User: I have an RNA-binding protein from Eubacteriales and an antibody Fv, a VH and a VL, meant to bind it. I number residues straight along each chain, with H: for heavy, L: for light and no prefix for the target.
Target sequence: MCESNAYLKDGDNEVMLMESVDTIEPYENGLKLMDSFGKQMFIKAKIKNMTLLNHRIILEKLPLDNL
Starting antibody: VH: EVQLVESGGGLIQPGGSLRLSCSASEFTLSSYIMTWVRQAPGKGLEWVSIIFKRGSTEYADSVKGRFSISRDDSRNTLYLQMNSLRAEDTAVYYCARVAVSTSSILDSVSYDIWGQGTMVTVSS VL: QSALTQPPSASGSPGQSVTISCTGTRSDYEDYMPISWYQQHPGKAPKLIISENSKRPSGVPARFSGSKSGNRASLTVSGLQTEDEADYYCSSGDVYIDDYVFGTGTKVTVL

Backbone model:
């Protein structure tokens, strides 16, 4: 599989949010993610970086103060 | 004492509209994230909507497009405008105050203050 | 979206212990998602009894305890008393992920 996984990173910690990400779209105060099975997630985050060879998409929290 | 009191429930026909109110005592609503949670008779709790401190809102899929959460800071009151009501919207509606913890990588919520609820019945 | 499954019922005699499970459907971020627990007596509003997996708010008796391992959380009521007869709900939610869910609920009966 050449699909990438999405992670939320906060300092030195990270958690996998979604495996096999198909699409990522800007959406209001964050992002809409959809996996290869059509499961979707909305998260108040921005893309920090993507490492295509490692199949990783790193997201970073948006500040709560903006909400 | 810190308190939430809901009002505005009642009997309404399908397709009708109703606005619920939630008055807060002894704390400032705009300093907290606030939520609505409903419970159909004999059923479990179901999250409905949330409003953040600066007014950003989110809704459960089942009510999105029909319900609107808002607040009036000058009256210290939270509202839920319910439009295009359906029989499945029949429930006791609770407002609740949201507490946020930042002790993990995910900022978890809990609901630390609840009102006593107001009953909405949608029936022909 | 997430789902939290609880047994429909649990029972015990006064003085015994009852443990209620709350199990998520995913093993990825749910391992990191803290759980809260609510008690609801008939005709009453829910009341928060455990936050952040194991933290008791002021006024909640020490006989209520919570824990979590992976996507499975547990609420234990020790020294069971008649007033503990109620419905119990777990909940998870995160302000960044917009996935606010309550468990299916457990009716605890004191025999």
């Amino acid at each position: 599989m050449c699909e990438s996984n999405a992670y939320l990173k906060d300092g030195d910690n990270e958690v996998m949010l979604m495996e096999s990400v198909d699409t990522i779209e800007p959406y209001e105060n964050g992002l809409k993610l959809m996996d290869s099975f059509g499961k979707q997630m909305f998260i108040k985050a921005k893309i920090k970086n993507m490492t295509l060879l490692n199949h990783r998409i790193i997201l970073e929290k948006l500040p709560l103060d903006n909400l | 004492e810190v308190q939430l009191v809901e009002s505005g429930g009642g009997l309404i026909q399908p397709g009708g509209s109703l606005r619920l109110s939630c008055s807060a005592s002894e704390f400032t609503l705009s300093s907290y994230i606030m939520t609505w949670v409903r419970q159909a008779p004999g059923k479990g709790l179901e999250w409905v909507s949330i409003i953040f401190k600066r007014g950003s809102t989110e809704y459960a899929d089942s009510v999105k497009g029909r319900f609107s959460i808002s607040r009036d800071d000058s009256r210290n009151t939270l509202y839920l405008q319910m439009n295009s009501l359906r029989a499945e919207d029949t429930a006791v509606y609770y407002c609740a105050r949201v507490a946020v913890s930042t002790s993990s990588i995910l900022d978890s919520v809990s609901y630390d203050i609840w009102g006593q609820g107001t009953m909405v019945t949608v029936s022909s | 979206q997430s789902a939290l499954t609880q047994p429909p019922s649990a029972s015990g005699s006064p003085g015994q212990s009852v443990t209620i499970s709350c199990t998520g459907t995913r093993s990825d971020y749910e391992d990191y998602m803290p759980i809260s627990w609510y008690q609801q007596h008939p005709g009453k509003a829910p009341k928060l009894i455990i936050s952040e997996n194991s933290k008791r708010p002021s006024g909640v008796p020490a006989r209520f305890s919570g824990s979590k391992s992976g996507n499975r959380a547990s609420l234990t009521v020790s020294g069971l008393q008649t007033e503990d007869e109620a419905d119990y709900y777990c909940s998870s939610g995160d302000v960044y992920i917009d996935d606010y869910v309550f468990g299916t609920g457990t009716k605890v009966t004191v025999l």
What does the site look like?

Expert: It is a greasy strand surface (L8, V15, L17, M41, I43) ringed by charge: K44 and K61 on one side, E28 and D65 on others, with L64 and L67 near the chain's end. In the starting model, H:F52, H:R54, H:S56 and H:E58 in CDR-H2 cover K44, N29 and the D65–L67 stretch. H:I105 in CDR-H3 reaches D10–V15, and H:D107 pairs with K61. The light chain brings L:Y29 to L17 and M41, and L:Y96, L:I97 and L:D98 to the K44 region. Every verdict here, like every structure, comes from computer prediction; nobody has measured any of this binding.

User: First step: H:R54K+H:I105M. What is the expected binding outcome relative to the parent sequence?

Expert: Likely comparable, so the parent sequence stays as it is. H:R54 hydrogen-bonds to the backbone of D65 and lies against N66 and L67. H:K54 loses that hydrogen bond but still touches all three residues. H:M105 keeps the contacts of H:I105 and adds L8. Both swaps preserve character, basic for basic and greasy for greasy, which probably explains the small effect.

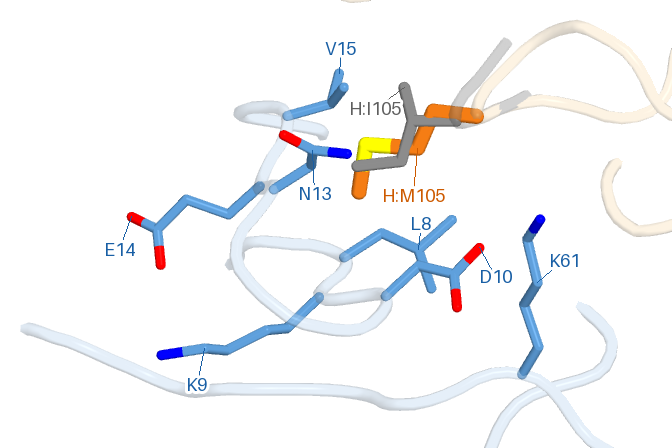
H:I105M beside target residues L8, D10, N13, V15 and K61, with the old side chain gray, the new one orange and the target blue. Dashes in these pictures mark polar contacts in a single prediction; the discussion ignores those that don't recur across predictions.

User: Next, L:Y29F+L:Y96D on the same parent. Does it hurt or help binding?

Expert: It hurts, by prediction, and is not kept. L:F29 holds the same contacts as L:Y29, with M16, L17 and M41. L:Y96 changes more: its ring rests on K44, K61 and L64, and its side chain hydrogen-bonds to the backbone of L62. L:D96 keeps only the backbone pairing with K44. Aspartate is probably too small to replace the ring's contact surface, even with two lysines nearby.

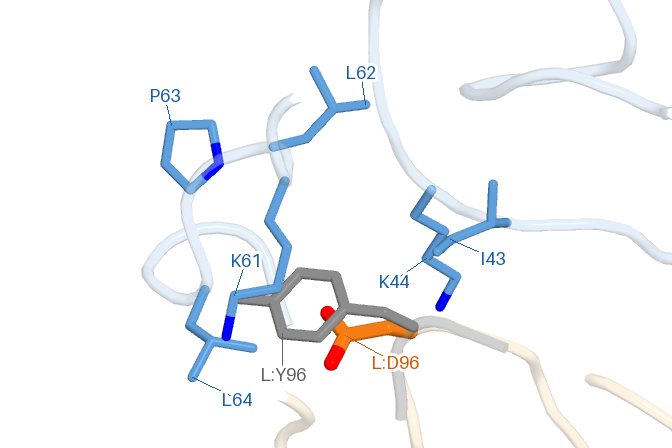
L:Y96D near target residues K44, K61, L62 and L64.

User: What about H:I105A+L:Y96R? Is that variant worth pursuing for binding?

Expert: Not for binding; it is predicted to be about unchanged, and the parent sequence stands. H:A105 gives up D10, N13 and E14, keeping V15 and a backbone hydrogen bond to K61. L:R96 still hydrogen-bonds to the backbone of L62 and touches K61, although two positive charges now sit close together. H:R54 also loses L67. The contacts alone would suggest a loss, so they don't explain the level result.

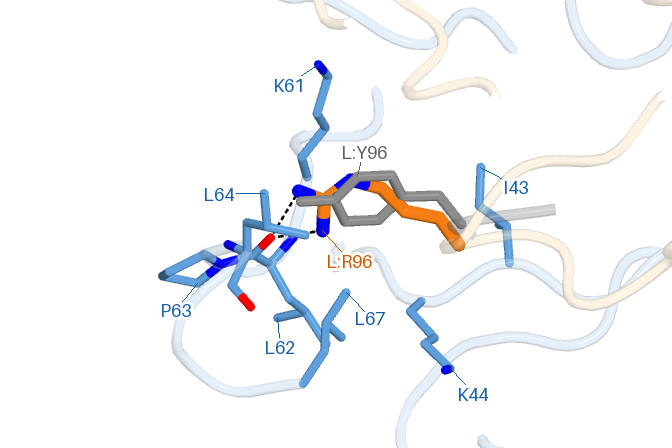
L:Y96R near target residues K44, K61, L62 and L64.

User: Now H:S104G+L:D98K. Is binding preserved, improved or reduced?

Expert: Improved, according to the prediction, so both mutations enter the parent sequence. H:104 has no steady target contact before or after. L:D98 forms a salt bridge with K44; L:K98 gives that up, lies against F42 and pairs with it backbone to backbone. Elsewhere, H:K64 gains a salt bridge with E28 and a hydrogen bond to Y27. Lysine's long carbon chain plausibly suits F42, but the two mutations were not tested apart.

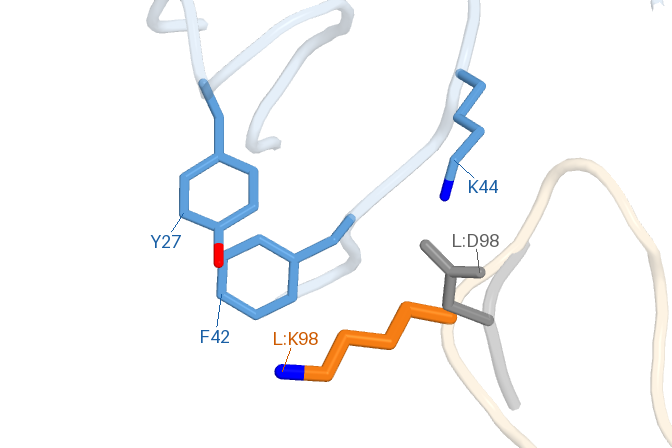
L:D98K near target residues F42 and K44.

User: On that new parent, I'm worried H:F52K+L:I97V might wreck binding. Should I be?

Expert: Yes, binding is predicted to worsen severely, and the parent sequence is unchanged. H:F52 lies over K44 and L67, while L:I97 sits against I43. With both replaced, the model no longer settles on a trustworthy pose, so there are no new contacts to read. One likely problem is H:K52, which would put a positive charge where the ring had met K44.

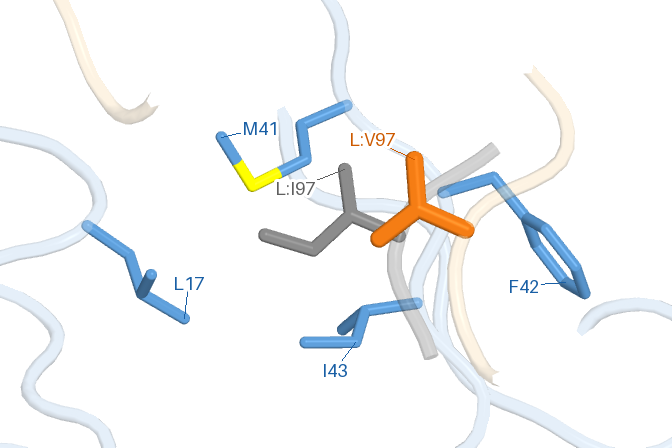
L:I97V near target residues M41, F42 and I43.

User: Does H:F52Y+H:E58Q+L:D28N+L:Y96S bind less well than the parent sequence?

Expert: Yes, far less well by prediction, and none of it is carried forward. In the parent, H:F52 covers K44 and L67, H:E58 forms a salt bridge with K44, L:D28 lightly grazes M16 and L17, and L:Y96 touches K61 and pairs with K44 through the backbone. The variant gives no reliable placement. Glutamine's lack of charge probably costs the K44 salt bridge, but four mutations together hide each one's share.

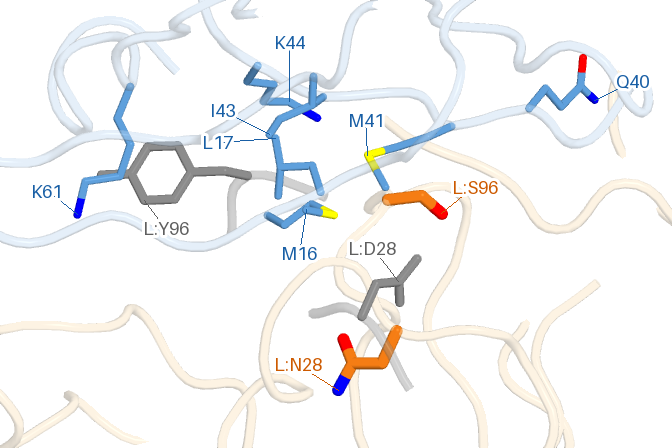
L:Y96S and L:D28N, laid onto the earlier design's pose, near target residues M16, L17, K44 and K61.

User: Next is H:T57D+H:L106F+L:Y32N+L:Y96F. What outcome is expected?

Expert: Likely a severe loss relative to the parent sequence, which stays. H:T57 sits at the edge of E28, H:L106 just reaches L8, L:Y32 rests on V15, and L:Y96 meets K44 and K61. No dependable interface is predicted afterwards. H:D57 would bring a negative charge towards E28, a plausible contributor, though the step can't single it out.

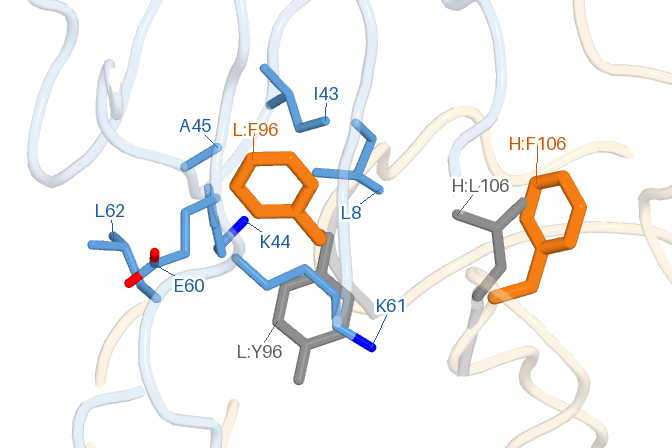
L:Y96F and H:L106F, laid onto the earlier design's pose, near target residues L8, K44 and K61.

User: And H:D107E+L:Y29Q+L:Y96I+L:I97M: does it hurt or help?

Expert: It hurts, with a large predicted drop, so the parent sequence holds. Before the change, H:D107 forms a salt bridge with K61, L:Y29 covers L17 and M41, L:Y96 touches K61 and L:I97 touches I43. Afterwards the model can't place the binder with confidence. Polar glutamine is probably a poor stand-in for a ring on greasy L17 and M41, but the blame can't be divided among the four.

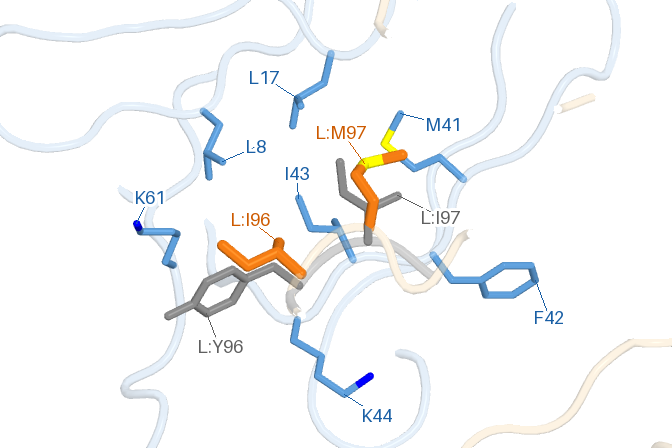
L:Y96I and L:I97M, laid onto the earlier design's pose, near target residues M41, I43, K44 and K61.

User: Is H:R54S+L:I97V worth pursuing for binding?

Expert: No, it is predicted to bind worse, and it is dropped. H:R54 touches D65 and L67; H:S54 keeps L67, including the backbone pairing, but no longer reaches D65. L:V97 still touches I43. Serine is short and uncharged, so losing the basic side chain beside acidic D65 is the likelier cost, though L:I97V can't be cleared.

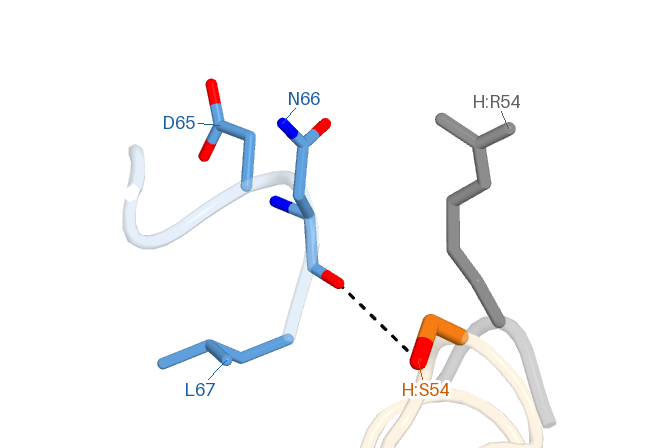
H:R54S near target residues D65, N66 and L67.

User: With L:Y32R+L:Y96T, is binding preserved, improved or reduced?

Expert: Reduced, the model suggests, so the parent sequence remains. L:R32 stays on V15 and adds a hydrogen bond to the backbone of E14. L:T96 keeps K61 and the backbone pairing with K44, and adds I43. Meanwhile L:Y29 loses M41 and H:I105 loses E14. Threonine offers less surface than tyrosine, which may matter, but the contacts don't fully account for the drop.

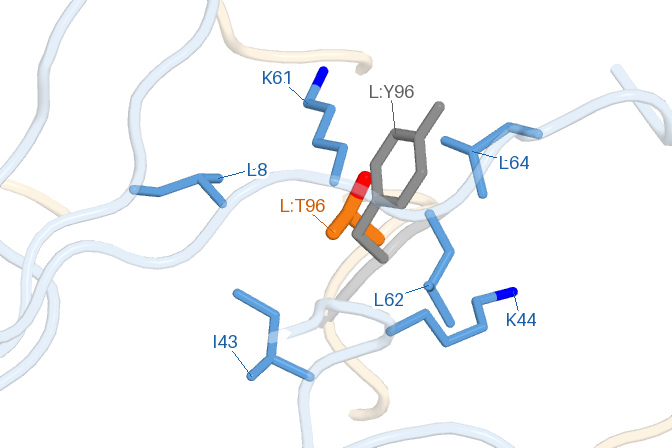
L:Y96T near target residues I43, K44 and K61.

User: I'm worried H:E58D+L:Y32E might wreck binding. Should I be?

Expert: No, it is predicted to enhance it, and both mutations join the parent sequence. H:D58 keeps the salt bridge with K44, and still has E28's like charge nearby. L:E32 stays against V15 as L:Y32 did, and L:R26 gains a hydrogen bond to the backbone of L17. Keeping an acid opposite K44 fits with binding being retained; why it improves is less clear from the contacts.

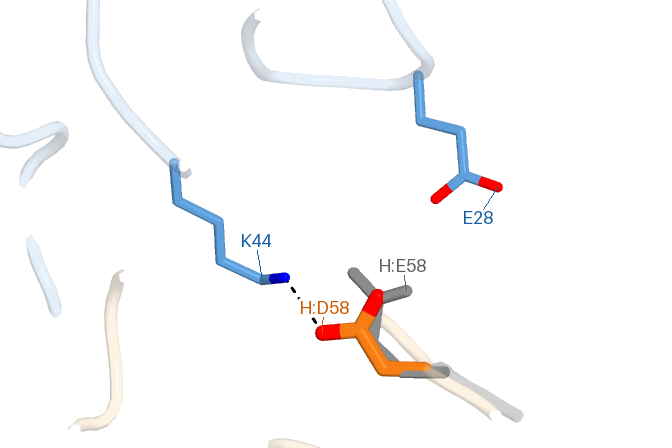
H:E58D near target residues E28 and K44.

User: From there, does H:L106K+L:D28A bind less well than the parent sequence?

Expert: Yes, much less well by prediction, and the parent sequence stays. H:L106 has only a light touch on L8, and L:D28 on M16 and L17; both replacements lose even that. Nearby, H:I105 loses K9, N13 and E14, while new contacts to L8 and M41 appear in the light chain. A charged lysine in place of greasy leucine near L8 may disturb this loop, but L:D28A could contribute too.

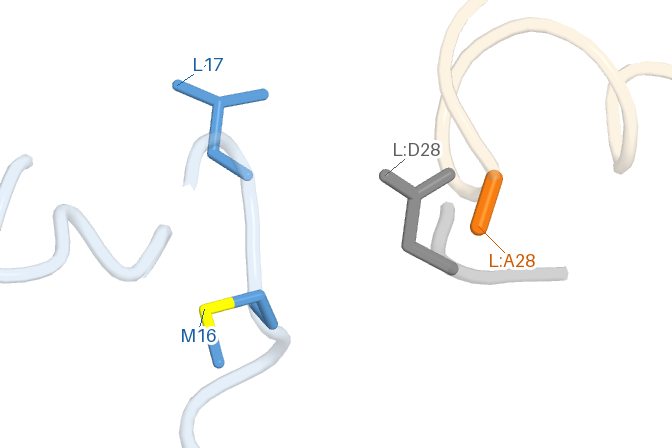
L:D28A near target residues M16 and L17.

User: Next, H:R54K+H:T57R+H:T102V+L:D28N. What is the expected outcome?

Expert: Likely improved relative to the parent sequence, which now takes in all four. H:K54 hydrogen-bonds to the backbone of D65 and stays on N66 and L67. H:R57, like H:T57, only skims E28; L:N28 rests on M16; H:102 has no steady contact. H:G55 and H:S56 gain hydrogen bonds with L67, while H:D107 loses its salt bridge with K61. A basic residue near E28 is a sensible charge match, but the gain belongs to the set.

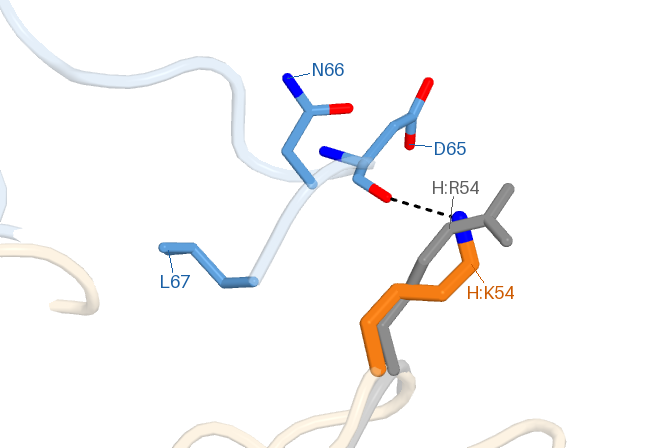
H:R54K near target residues D65, N66 and L67.

User: Does L:M33K+L:P34E hurt or help?

Expert: It helps, by prediction, and both are carried forward. Neither position steadily touches the target before or after. The H:D107 salt bridge with K61 returns and L:I97 gains M41, so any effect on the interface is probably indirect. The contacts don't show how these two mutations would cause it.

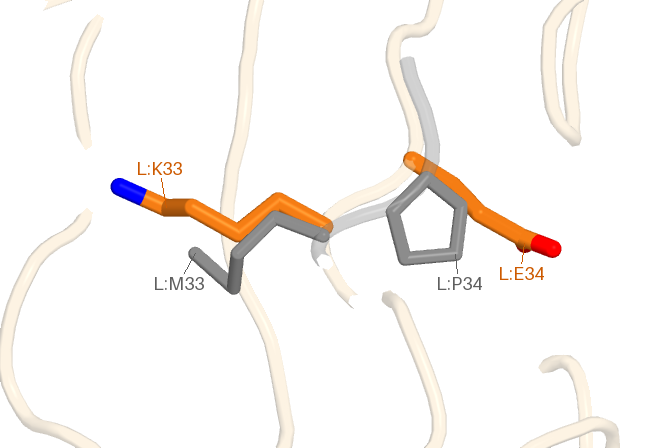
L:M33K and L:P34E, with no target residue close enough to be drawn.

User: Is H:K54S+H:D58Y worth pursuing?

Expert: No, it is predicted to bind far worse, so the parent sequence is kept. H:S54 holds L67 but loses N66 and the hydrogen bond to the backbone of D65. H:Y58 makes only loose contact with E28, F42 and K44, where H:D58 had a salt bridge with K44. H:G55 and H:S56 also lose hydrogen bonds with L67. Tyrosine has no charge to offer K44, a likely part of the loss.

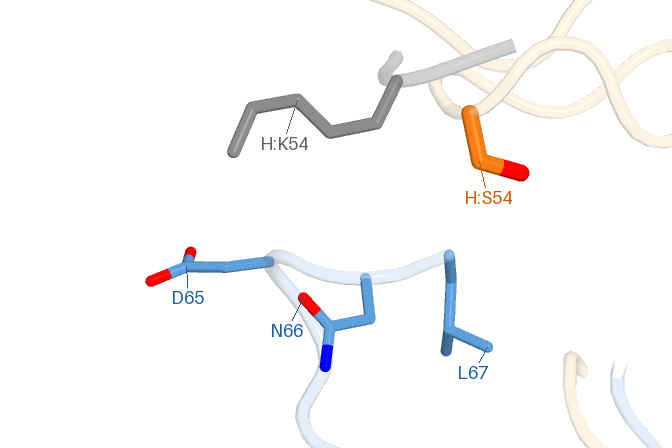
H:K54S near target residues D65, N66 and L67.

User: And H:R57K+L:N28Y: is binding preserved, improved or reduced?

Expert: Preserved, as far as the prediction can tell, so the parent sequence doesn't change. H:K57 gains a hydrogen bond from its backbone to N29. L:Y28 spreads from M16 onto L17, M18 and E19, with a hydrogen bond to E19. Against that, H:D107 loses its salt bridge with K61, which may offset the new contacts.

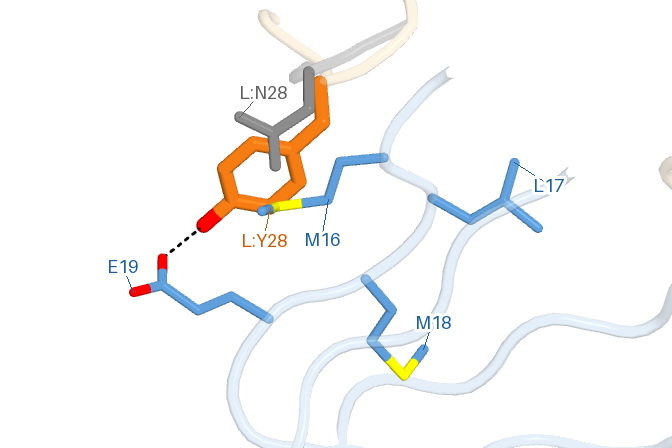
L:N28Y near target residues M16, L17, M18 and E19.

User: Which design comes out on top?

Expert: The parent sequence from the L:M33K+L:P34E step. It carries H:R54K, H:T57R, H:E58D, H:T102V and H:S104G, plus L:D28N, L:Y32E, L:M33K, L:P34E and L:D98K. It is predicted to bind far better than the starting antibody.
Final antibody: VH: EVQLVESGGGLIQPGGSLRLSCSASEFTLSSYIMTWVRQAPGKGLEWVSIIFKKGSRDYADSVKGRFSISRDDSRNTLYLQMNSLRAEDTAVYYCARVAVSVSGILDSVSYDIWGQGTMVTVSS VL: QSALTQPPSASGSPGQSVTISCTGTRSNYEDEKEISWYQQHPGKAPKLIISENSKRPSGVPARFSGSKSGNRASLTVSGLQTEDEADYYCSSGDVYIKDYVFGTGTKVTVL

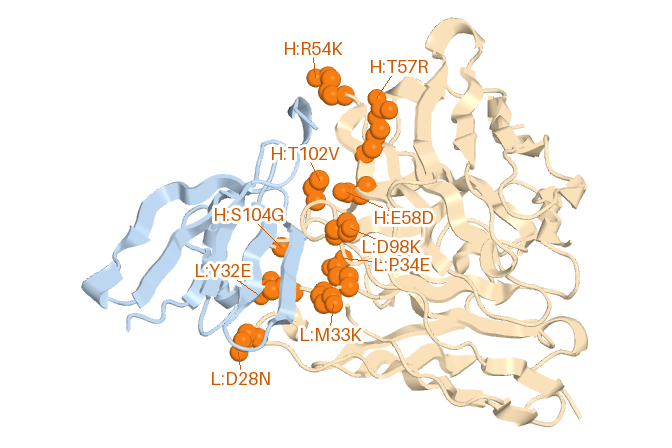
The final complex, with the target pale blue, the binder pale orange and the side chains that differ from the start shown as orange spheres.

User: So what does this target want from a binder?

Expert: The predictions favor a CDR-H2 that matches charge. Position H:58 wants an acid for K44: glutamate and aspartate serve, while glutamine and tyrosine appear only in steps with large losses. H:54 wants a long basic side chain by D65–L67; arginine and lysine both work, and serine falls short twice, each time in company. Near E28, a basic H:57 is accepted, while aspartate there belongs to a failed set. H:F52 is best left on K44 and L67, since both steps that change it fare badly.

In CDR-H3, H:I105 fills the greasy strand surface but tolerates methionine and alanine. H:D107 can pair with K61, though that salt bridge comes and goes between models.

On the light chain, keep aromatic L:Y29 over L17 and M41, and greasy L:I97 by I43. Tyrosine is the safest choice at L:96: aspartate, serine, phenylalanine, isoleucine and threonine all sit in losing combinations, though arginine holds level in one. Lysine at L:98 suits F42, and glutamate at L:32 is compatible with V15. L:28 accepts asparagine or tyrosine in some settings.

Avoid placing lysine at H:52 beside K44, an acid at H:57 beside E28, or an uncharged residue at H:58. Most of these mutations were tested in groups, so treat each lesson as a lead to test singly, not a settled rule.